Designing a minibinder against TusB: a walk through the trials

Our target was the sulfurtransferase complex subunit TusB from a Thermoplasmata archaeon, possibly a single domain of it. The binder was a minibinder of 93 residues.

Target sequence: MNLLYQIKRSPYISRDLEHILIVAREGSHILLYQDAVLAAAVTEENRLWLERLTMAGVTPHVLDEDLRARGVTKLLDGIDVINYSGWVDLVAEFQPVSC
Starting binder sequence: HHHHHSSSSSASIEEVLELFRERLGPSSDFEALLERFRAVDEDNAREAVEIFSDLMRLVRRSIPDDEELHALITAFFKDFLARHERREARRRQ

Let me begin with how the starting design sat. Two binder helices, the third and fourth, made the contacts. On helix 3, Phe52 rested on the target's Val88 and Val91, Ser53 hydrogen-bonded to the target's Gln6, and Arg60 hydrogen-bonded to Gln95 and to the backbone of Val91, Ala92 and Phe94. Arg46 lay against the target's Gln34 and Tyr84 and formed a salt bridge with Asp66. On helix 4, Lys78 paired with the target's Asp89, and Leu81 covered Tyr84 and Val88.

Both the structures and the direction of every binding change were computed, and no measurement has confirmed them. Each trial carried two replacements, compared with the parent, the best design so far. Only a pair predicted to bind better became the new parent.

1. The first trial paired arginine 60 to isoleucine with glutamate 85 to tyrosine. Together they were predicted to leave the binder's hold on the target as it was, so the parent stayed. Ile60 lost Arg60's hydrogen bonds and merely grazed the target's Pro96. Tyr85, however, gained a hydrogen bond to the target's Glu65 and contacts with Asn83 and Tyr84. Perhaps these gains offset the losses.

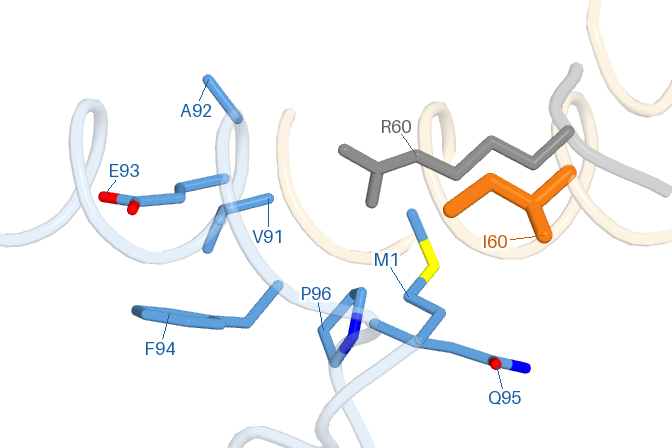
Arginine 60 to isoleucine, with the old side chain in gray, the new one in orange and target residues Met1, Val91, Ala92, Glu93, Phe94, Gln95 and Pro96 in blue. These views use one predicted model apiece and draw its polar contacts as dashes; the text goes by what most predictions agree on, which may be fewer bonds.

2. Next came phenylalanine 52 to methionine and arginine 60 to lysine. The computed verdict was neutral for binding, and the parent was kept. Met52 still covered the target's Val88 and Val91. Lys60 kept the hydrogen bonds to the backbone of Val91, Ala92 and Phe94, but lost Met1. Both new side chains were similar in character to the old, which may be why little changed.

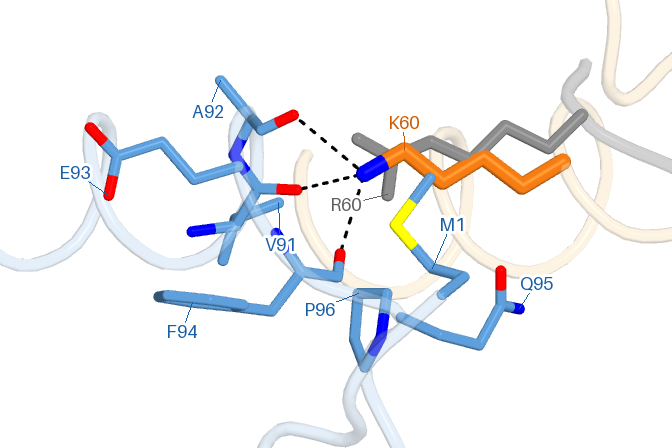
Arginine 60 to lysine, near target residues Met1, Val91, Ala92, Glu93, Phe94, Gln95 and Pro96.

3. The third trial joined phenylalanine 52 to leucine with serine 53 to phenylalanine. This variant was predicted to bind the target much less strongly than the parent, and was dropped. Leu52 kept Val88 but lost Val91. Phe53 gave up the hydrogen bond to the target's Gln6 and lay against Gln6, Trp87 and Val91, while Arg46, Val49 and Arg57 each lost a contact. A bulky ring in serine's place may have crowded the interface, though the pair cannot be separated.

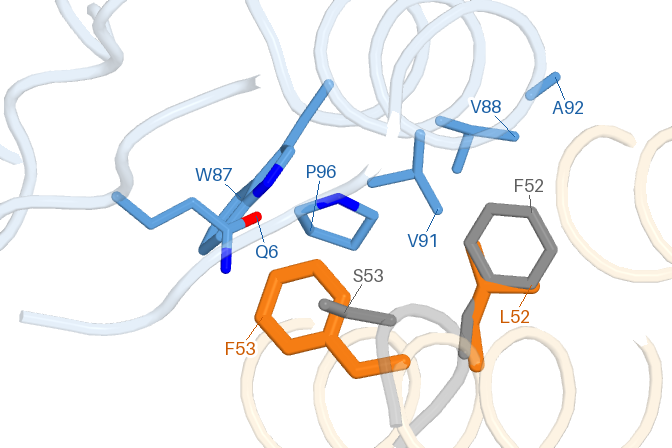
Serine 53 to phenylalanine and phenylalanine 52 to leucine, near target residues Gln6, Trp87, Val88, Val91, Ala92 and Pro96.

4. Here the replacements were phenylalanine 52 to asparagine and leucine 81 to tyrosine. The predicted affinity trailed that of the parent, which stayed in place. Asn52 hardly reached the target's Val88 and Val91, whereas Tyr81 still covered Tyr84 and Val88. A small, polar side chain probably suits two valines poorly, but Tyr81 may have contributed.

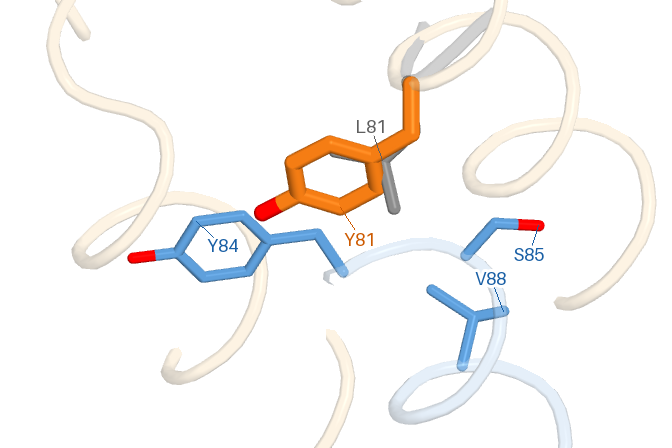
Leucine 81 to tyrosine, near target residues Tyr84, Ser85 and Val88.

5. Trial five combined phenylalanine 52 to histidine with threonine 74 to aspartate. The modelled hold on the target was left as it was, and the parent did not change. His52, still aromatic, kept both valines. Asp74 settled against the target's Ala92, while Lys78 lost its hydrogen bond to Ser85. The preserved valine contacts fit the flat result.

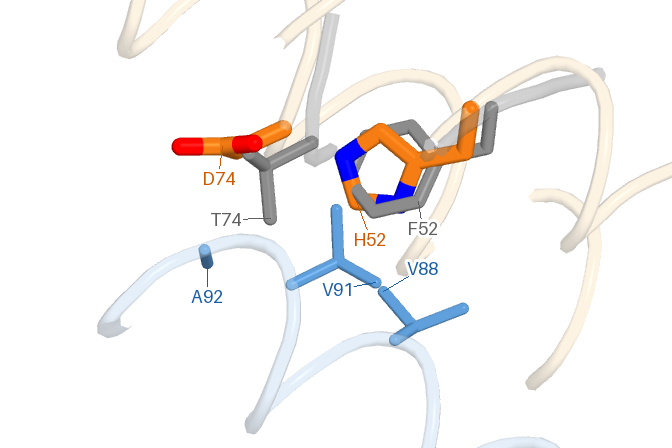
Phenylalanine 52 to histidine and threonine 74 to aspartate, near target residues Val88, Val91 and Ala92.

6. This pair was arginine 60 to phenylalanine and lysine 78 to glutamine. It was predicted to be strongly destabilizing for binding, and was not carried forward. The whole binder shifted on the target. Phe60 ended against the target's Tyr84, without arginine's hydrogen bonds, and Gln78 exchanged the Asp89 salt bridge for a hydrogen bond to Gln6. Losing both sets of polar contacts at once may explain the drop.

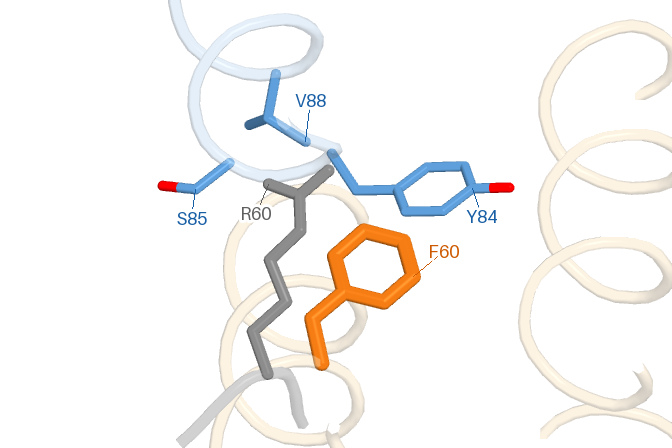
Arginine 60 to phenylalanine, with the old binder laid onto the new pose, near target residues Tyr84, Ser85 and Val88.

7. Trial seven held phenylalanine 52 to arginine and arginine 92 to lysine. It seems from the prediction that this variant binds far less strongly than the parent, which remained. The model offered no placement reliable enough to read contacts from. Lysine at 92 preserved the charge, so suspicion falls on a charged Arg52 facing valines, but that is only an inference.

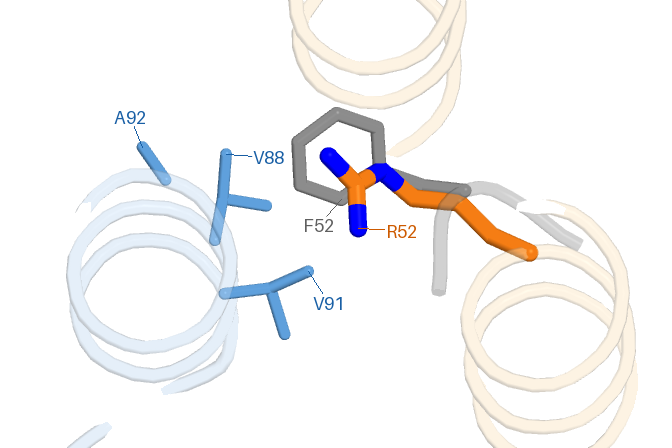
Phenylalanine 52 to arginine, near target residues Val88, Val91 and Ala92.

8. Now phenylalanine 52 to tyrosine, with histidine 84 to tyrosine. The predicted affinity exceeded that of the parent, so both replacements were carried forward. Tyr52 kept the target's Val88 and Val91. The binder's Tyr84, where histidine had made no steady contact, hydrogen-bonded to the target's Glu65 and lay against the target's own Tyr84. Those new contacts are a plausible source of the gain, though the pair was not split.

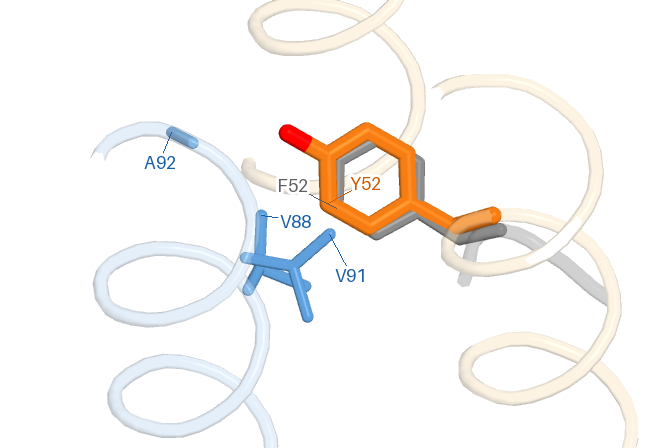
Phenylalanine 52 to tyrosine, near target residues Val88, Val91 and Ala92.

9. On this new parent came serine 53 to valine and alanine 82 to proline. The binder's predicted hold became looser, and the parent stayed. Val53 lost the hydrogen bond to the target's Gln6 but touched Trp87 and Pro96. Pro82 touched nothing steadily, yet proline fits poorly inside a helix, which may have mattered more than any contact.

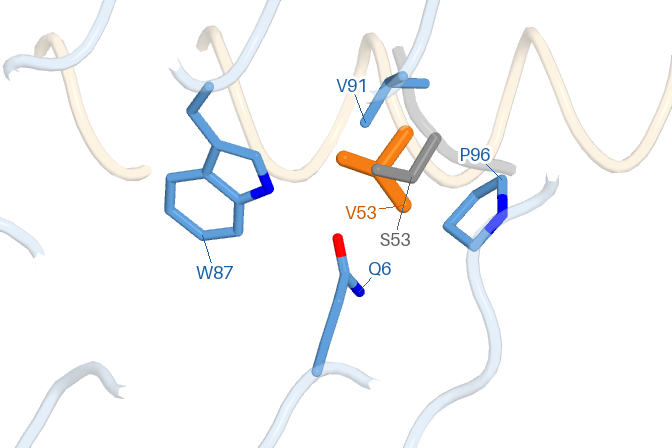
Serine 53 to valine, near target residues Gln6, Trp87, Val91 and Pro96.

10. The tenth trial brought alanine 45 to leucine and arginine 92 to tryptophan. It was computed as neutral for binding, and nothing was carried forward. Leu45 still lay on the target's Tyr84. Trp92 lost the contact with Arg68, another positive charge. Elsewhere, hydrogen bonds from Arg60 to Gln95 and Lys78 to Ser85 disappeared, while Val49 and Glu50 gained contacts. The mixture may simply have balanced.

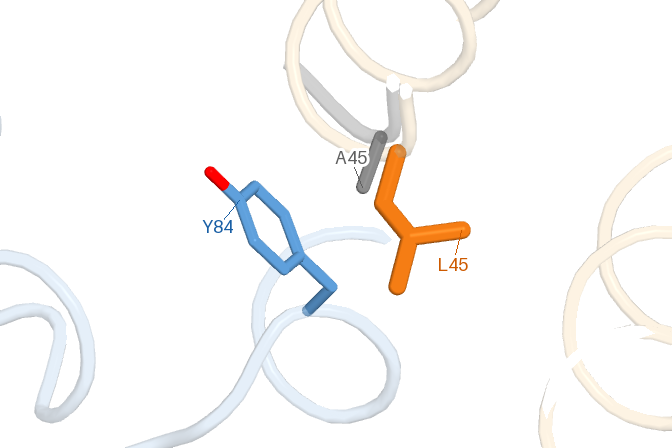
Alanine 45 to leucine, near target residue Tyr84.

11. Lysine 78 to glutamine came with alanine 82 to glutamate. This variant was predicted to bind about as strongly as the parent, which was retained. Gln78 lost the salt bridge but still hydrogen-bonded to the target's Asp89 and covered Val88. Glu82, like Ala82, only grazed Ser85. The surviving polar contact may have been enough.

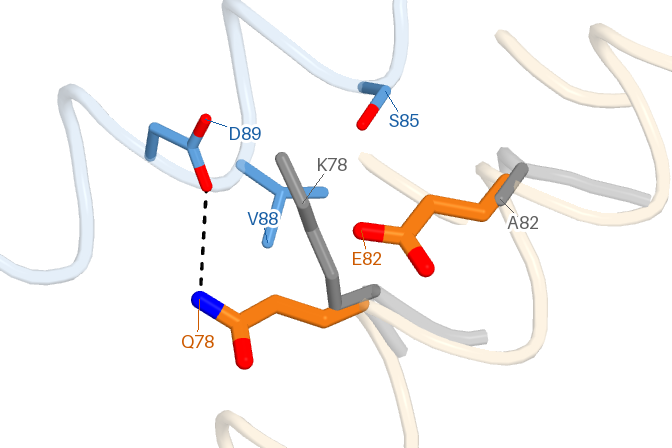
Lysine 78 to glutamine and alanine 82 to glutamate, near target residues Ser85, Val88 and Asp89.

12. Trial twelve tested glutamate 50 to leucine and glutamate 85 to glutamine. The predicted affinity equalled that of the parent, which stayed. Leu50 gained the target's Trp87. Gln85 removed a negative charge from beside the target's Glu65, but its contacts with Asn83 and Tyr84 became marginal. Gains and losses again seem to have offset each other.

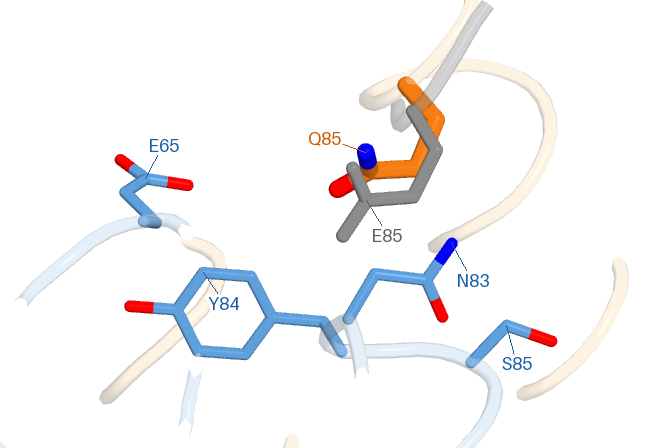
Glutamate 85 to glutamine, near target residues Glu65, Asn83, Tyr84 and Ser85.

13. Next, arginine 46 to lysine and serine 53 to alanine. The modelled hold was again as it was, and the parent stood. Lys46 kept the salt bridge with the target's Asp66 and added Tyr33 and Trp87. Ala53 lost the hydrogen bond to Gln6 but kept Val91 and Pro96. Retaining charge at 46 and small size at 53 may account for the tolerance.

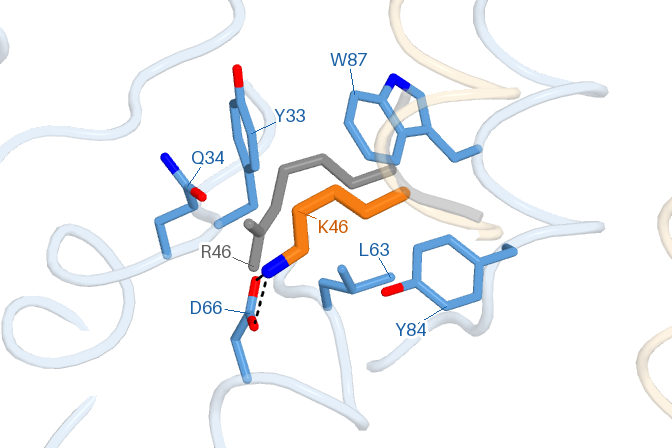
Arginine 46 to lysine, near target residues Tyr33, Gln34, Leu63, Asp66, Tyr84 and Trp87.

14. This trial joined leucine 24 to alanine with arginine 46 to threonine. It was predicted to be stabilizing for binding, and both replacements entered the new parent. Residue 24 touched the target neither before nor after. Thr46 lost the Asp66 salt bridge, but hydrogen-bonded to the target's Tyr84 and met Tyr33, Gln34 and Trp87. Nearby, Glu50 gained a salt bridge with the target's Lys8 and a hydrogen bond to Tyr33. That opposite-charge pairing may have helped, though alanine 24 was never tested separately.

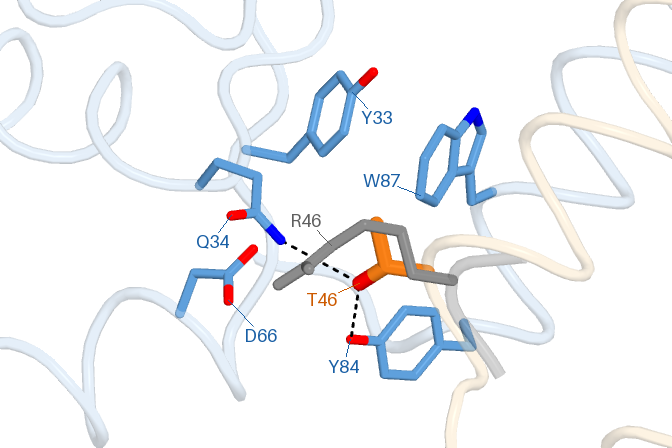
Arginine 46 to threonine, near target residues Tyr33, Gln34, Asp66, Tyr84 and Trp87.

15. Leucine 81 to isoleucine was paired with arginine 83 to glycine. The variant was predicted to bind about as strongly as the parent, which was kept. Ile81, similar in size and greasiness, held the target's Tyr84 and Val88 and added Ser85. Residue 83 made no steady contact either way.

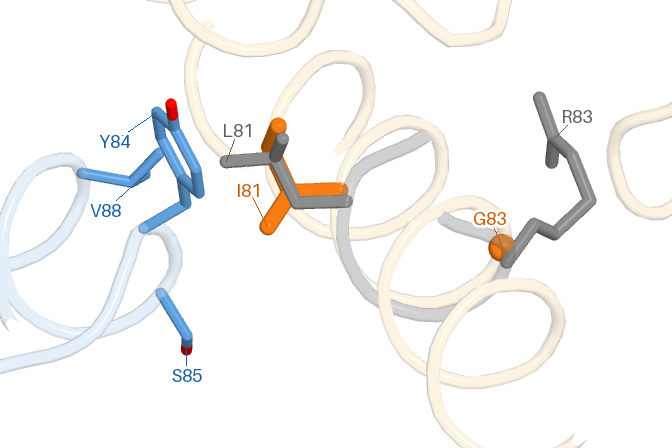
Leucine 81 to isoleucine and arginine 83 to glycine, near target residues Tyr84, Ser85 and Val88.

16. Here threonine 46 to methionine met serine 53 to phenylalanine. The predicted affinity trailed that of the parent, so neither was kept. Met46 lost the hydrogen bond to the target's Tyr84, Phe53 lost the one to Gln6, and Glu50 lost both Lys8 and Tyr33. Fewer polar contacts could explain the decline, but the two replacements cannot be told apart.

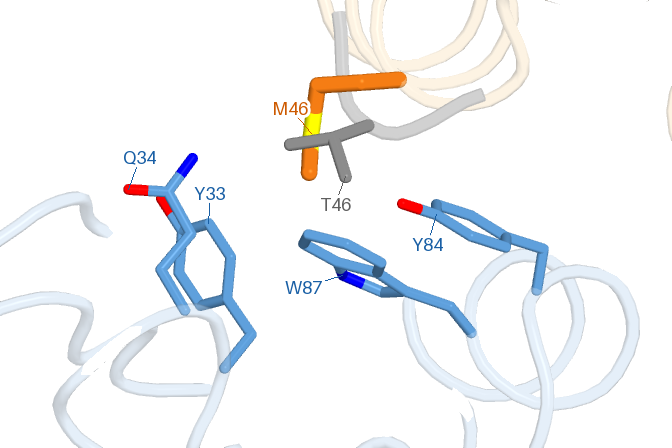
Threonine 46 to methionine, near target residues Tyr33, Gln34, Tyr84 and Trp87.

17. Trial seventeen put tyrosine 52 to phenylalanine beside threonine 74 to tyrosine. The predicted hold stayed as it was, as did the parent. Phe52 kept the target's Val88 and Val91. Tyr74 gained Val88, Ala92 and a hydrogen bond to Asp89, without a predicted benefit; the contacts do not say why.

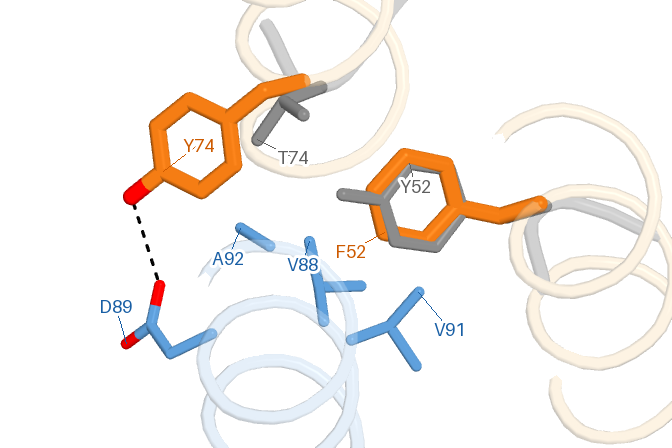
Tyrosine 52 to phenylalanine and threonine 74 to tyrosine, near target residues Val88, Asp89, Val91 and Ala92.

18. Isoleucine 13 to leucine accompanied glutamate 85 to asparagine. The prediction was neutral for binding, and the parent remained. Residue 13 lay away from the target throughout. Asn85 lost only glancing contacts with the target's Asn83 and Tyr84, so little was at stake.

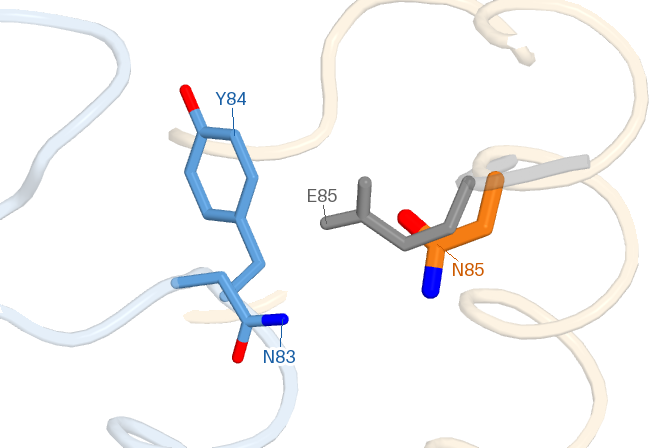
Glutamate 85 to asparagine, near target residues Asn83 and Tyr84.

19. Lastly, serine 8 to lysine and arginine 83 to glycine. The predicted affinity equalled that of the parent, which stood unchanged. Neither position touched the target steadily before or after, which fits the result.

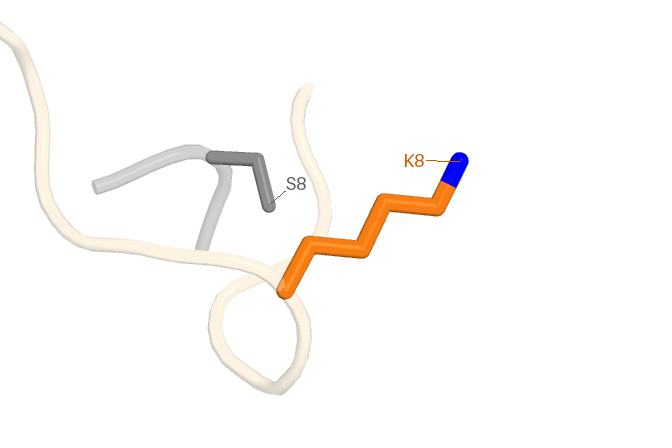
Serine 8 to lysine, with the old binder laid onto the new pose and no target residue close enough to be drawn.

The overall best was therefore the parent set in trial 14, carrying Tyr52, Tyr84, Ala24 and Thr46. It was predicted to bind better than the starting design.

Final binder sequence: HHHHHSSSSSASIEEVLELFRERAGPSSDFEALLERFRAVDEDNATEAVEIYSDLMRLVRRSIPDDEELHALITAFFKDFLARYERREARRRQ

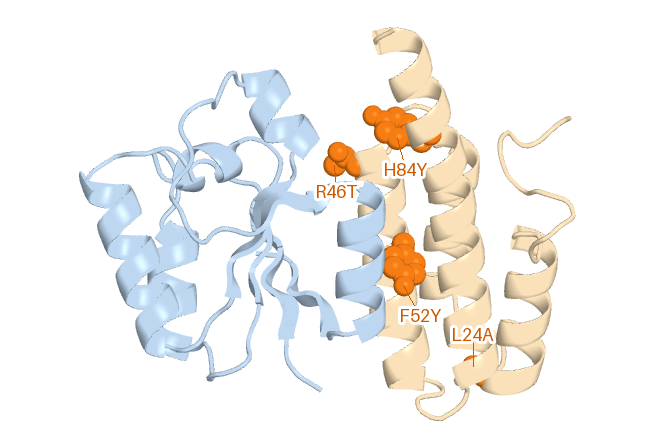
The whole final complex, target pale blue and binder pale orange, with the side chains that differ from the start shown as orange spheres.

So what did this target want from a binder, as far as the predictions go? At position 52, facing the target's Val88 and Val91, they favored an aromatic side chain; methionine was tolerated, while the pairs containing asparagine or arginine fared worse. At 53 they favored something small, serine or alanine. Phenylalanine there appeared in two losing pairs, so it is best avoided, though never tested alone.

At 46, threonine came with a gain, lysine was tolerated, and methionine was in a losing pair. Tyrosine at 84 reached the target's Glu65 and also arrived with a gain, but neither gain was isolated. Leucine or isoleucine suited position 81.

Position 78 suited lysine or glutamine, either able to engage Asp89. At 60, arginine made the most hydrogen bonds, yet lysine and even isoleucine survived in their pairs; phenylalanine, paired with glutamine 78, did not. The predictions favor keeping these greasy and polar contacts together, and avoiding charge against the valines, bulk at 53 and proline within helix 4.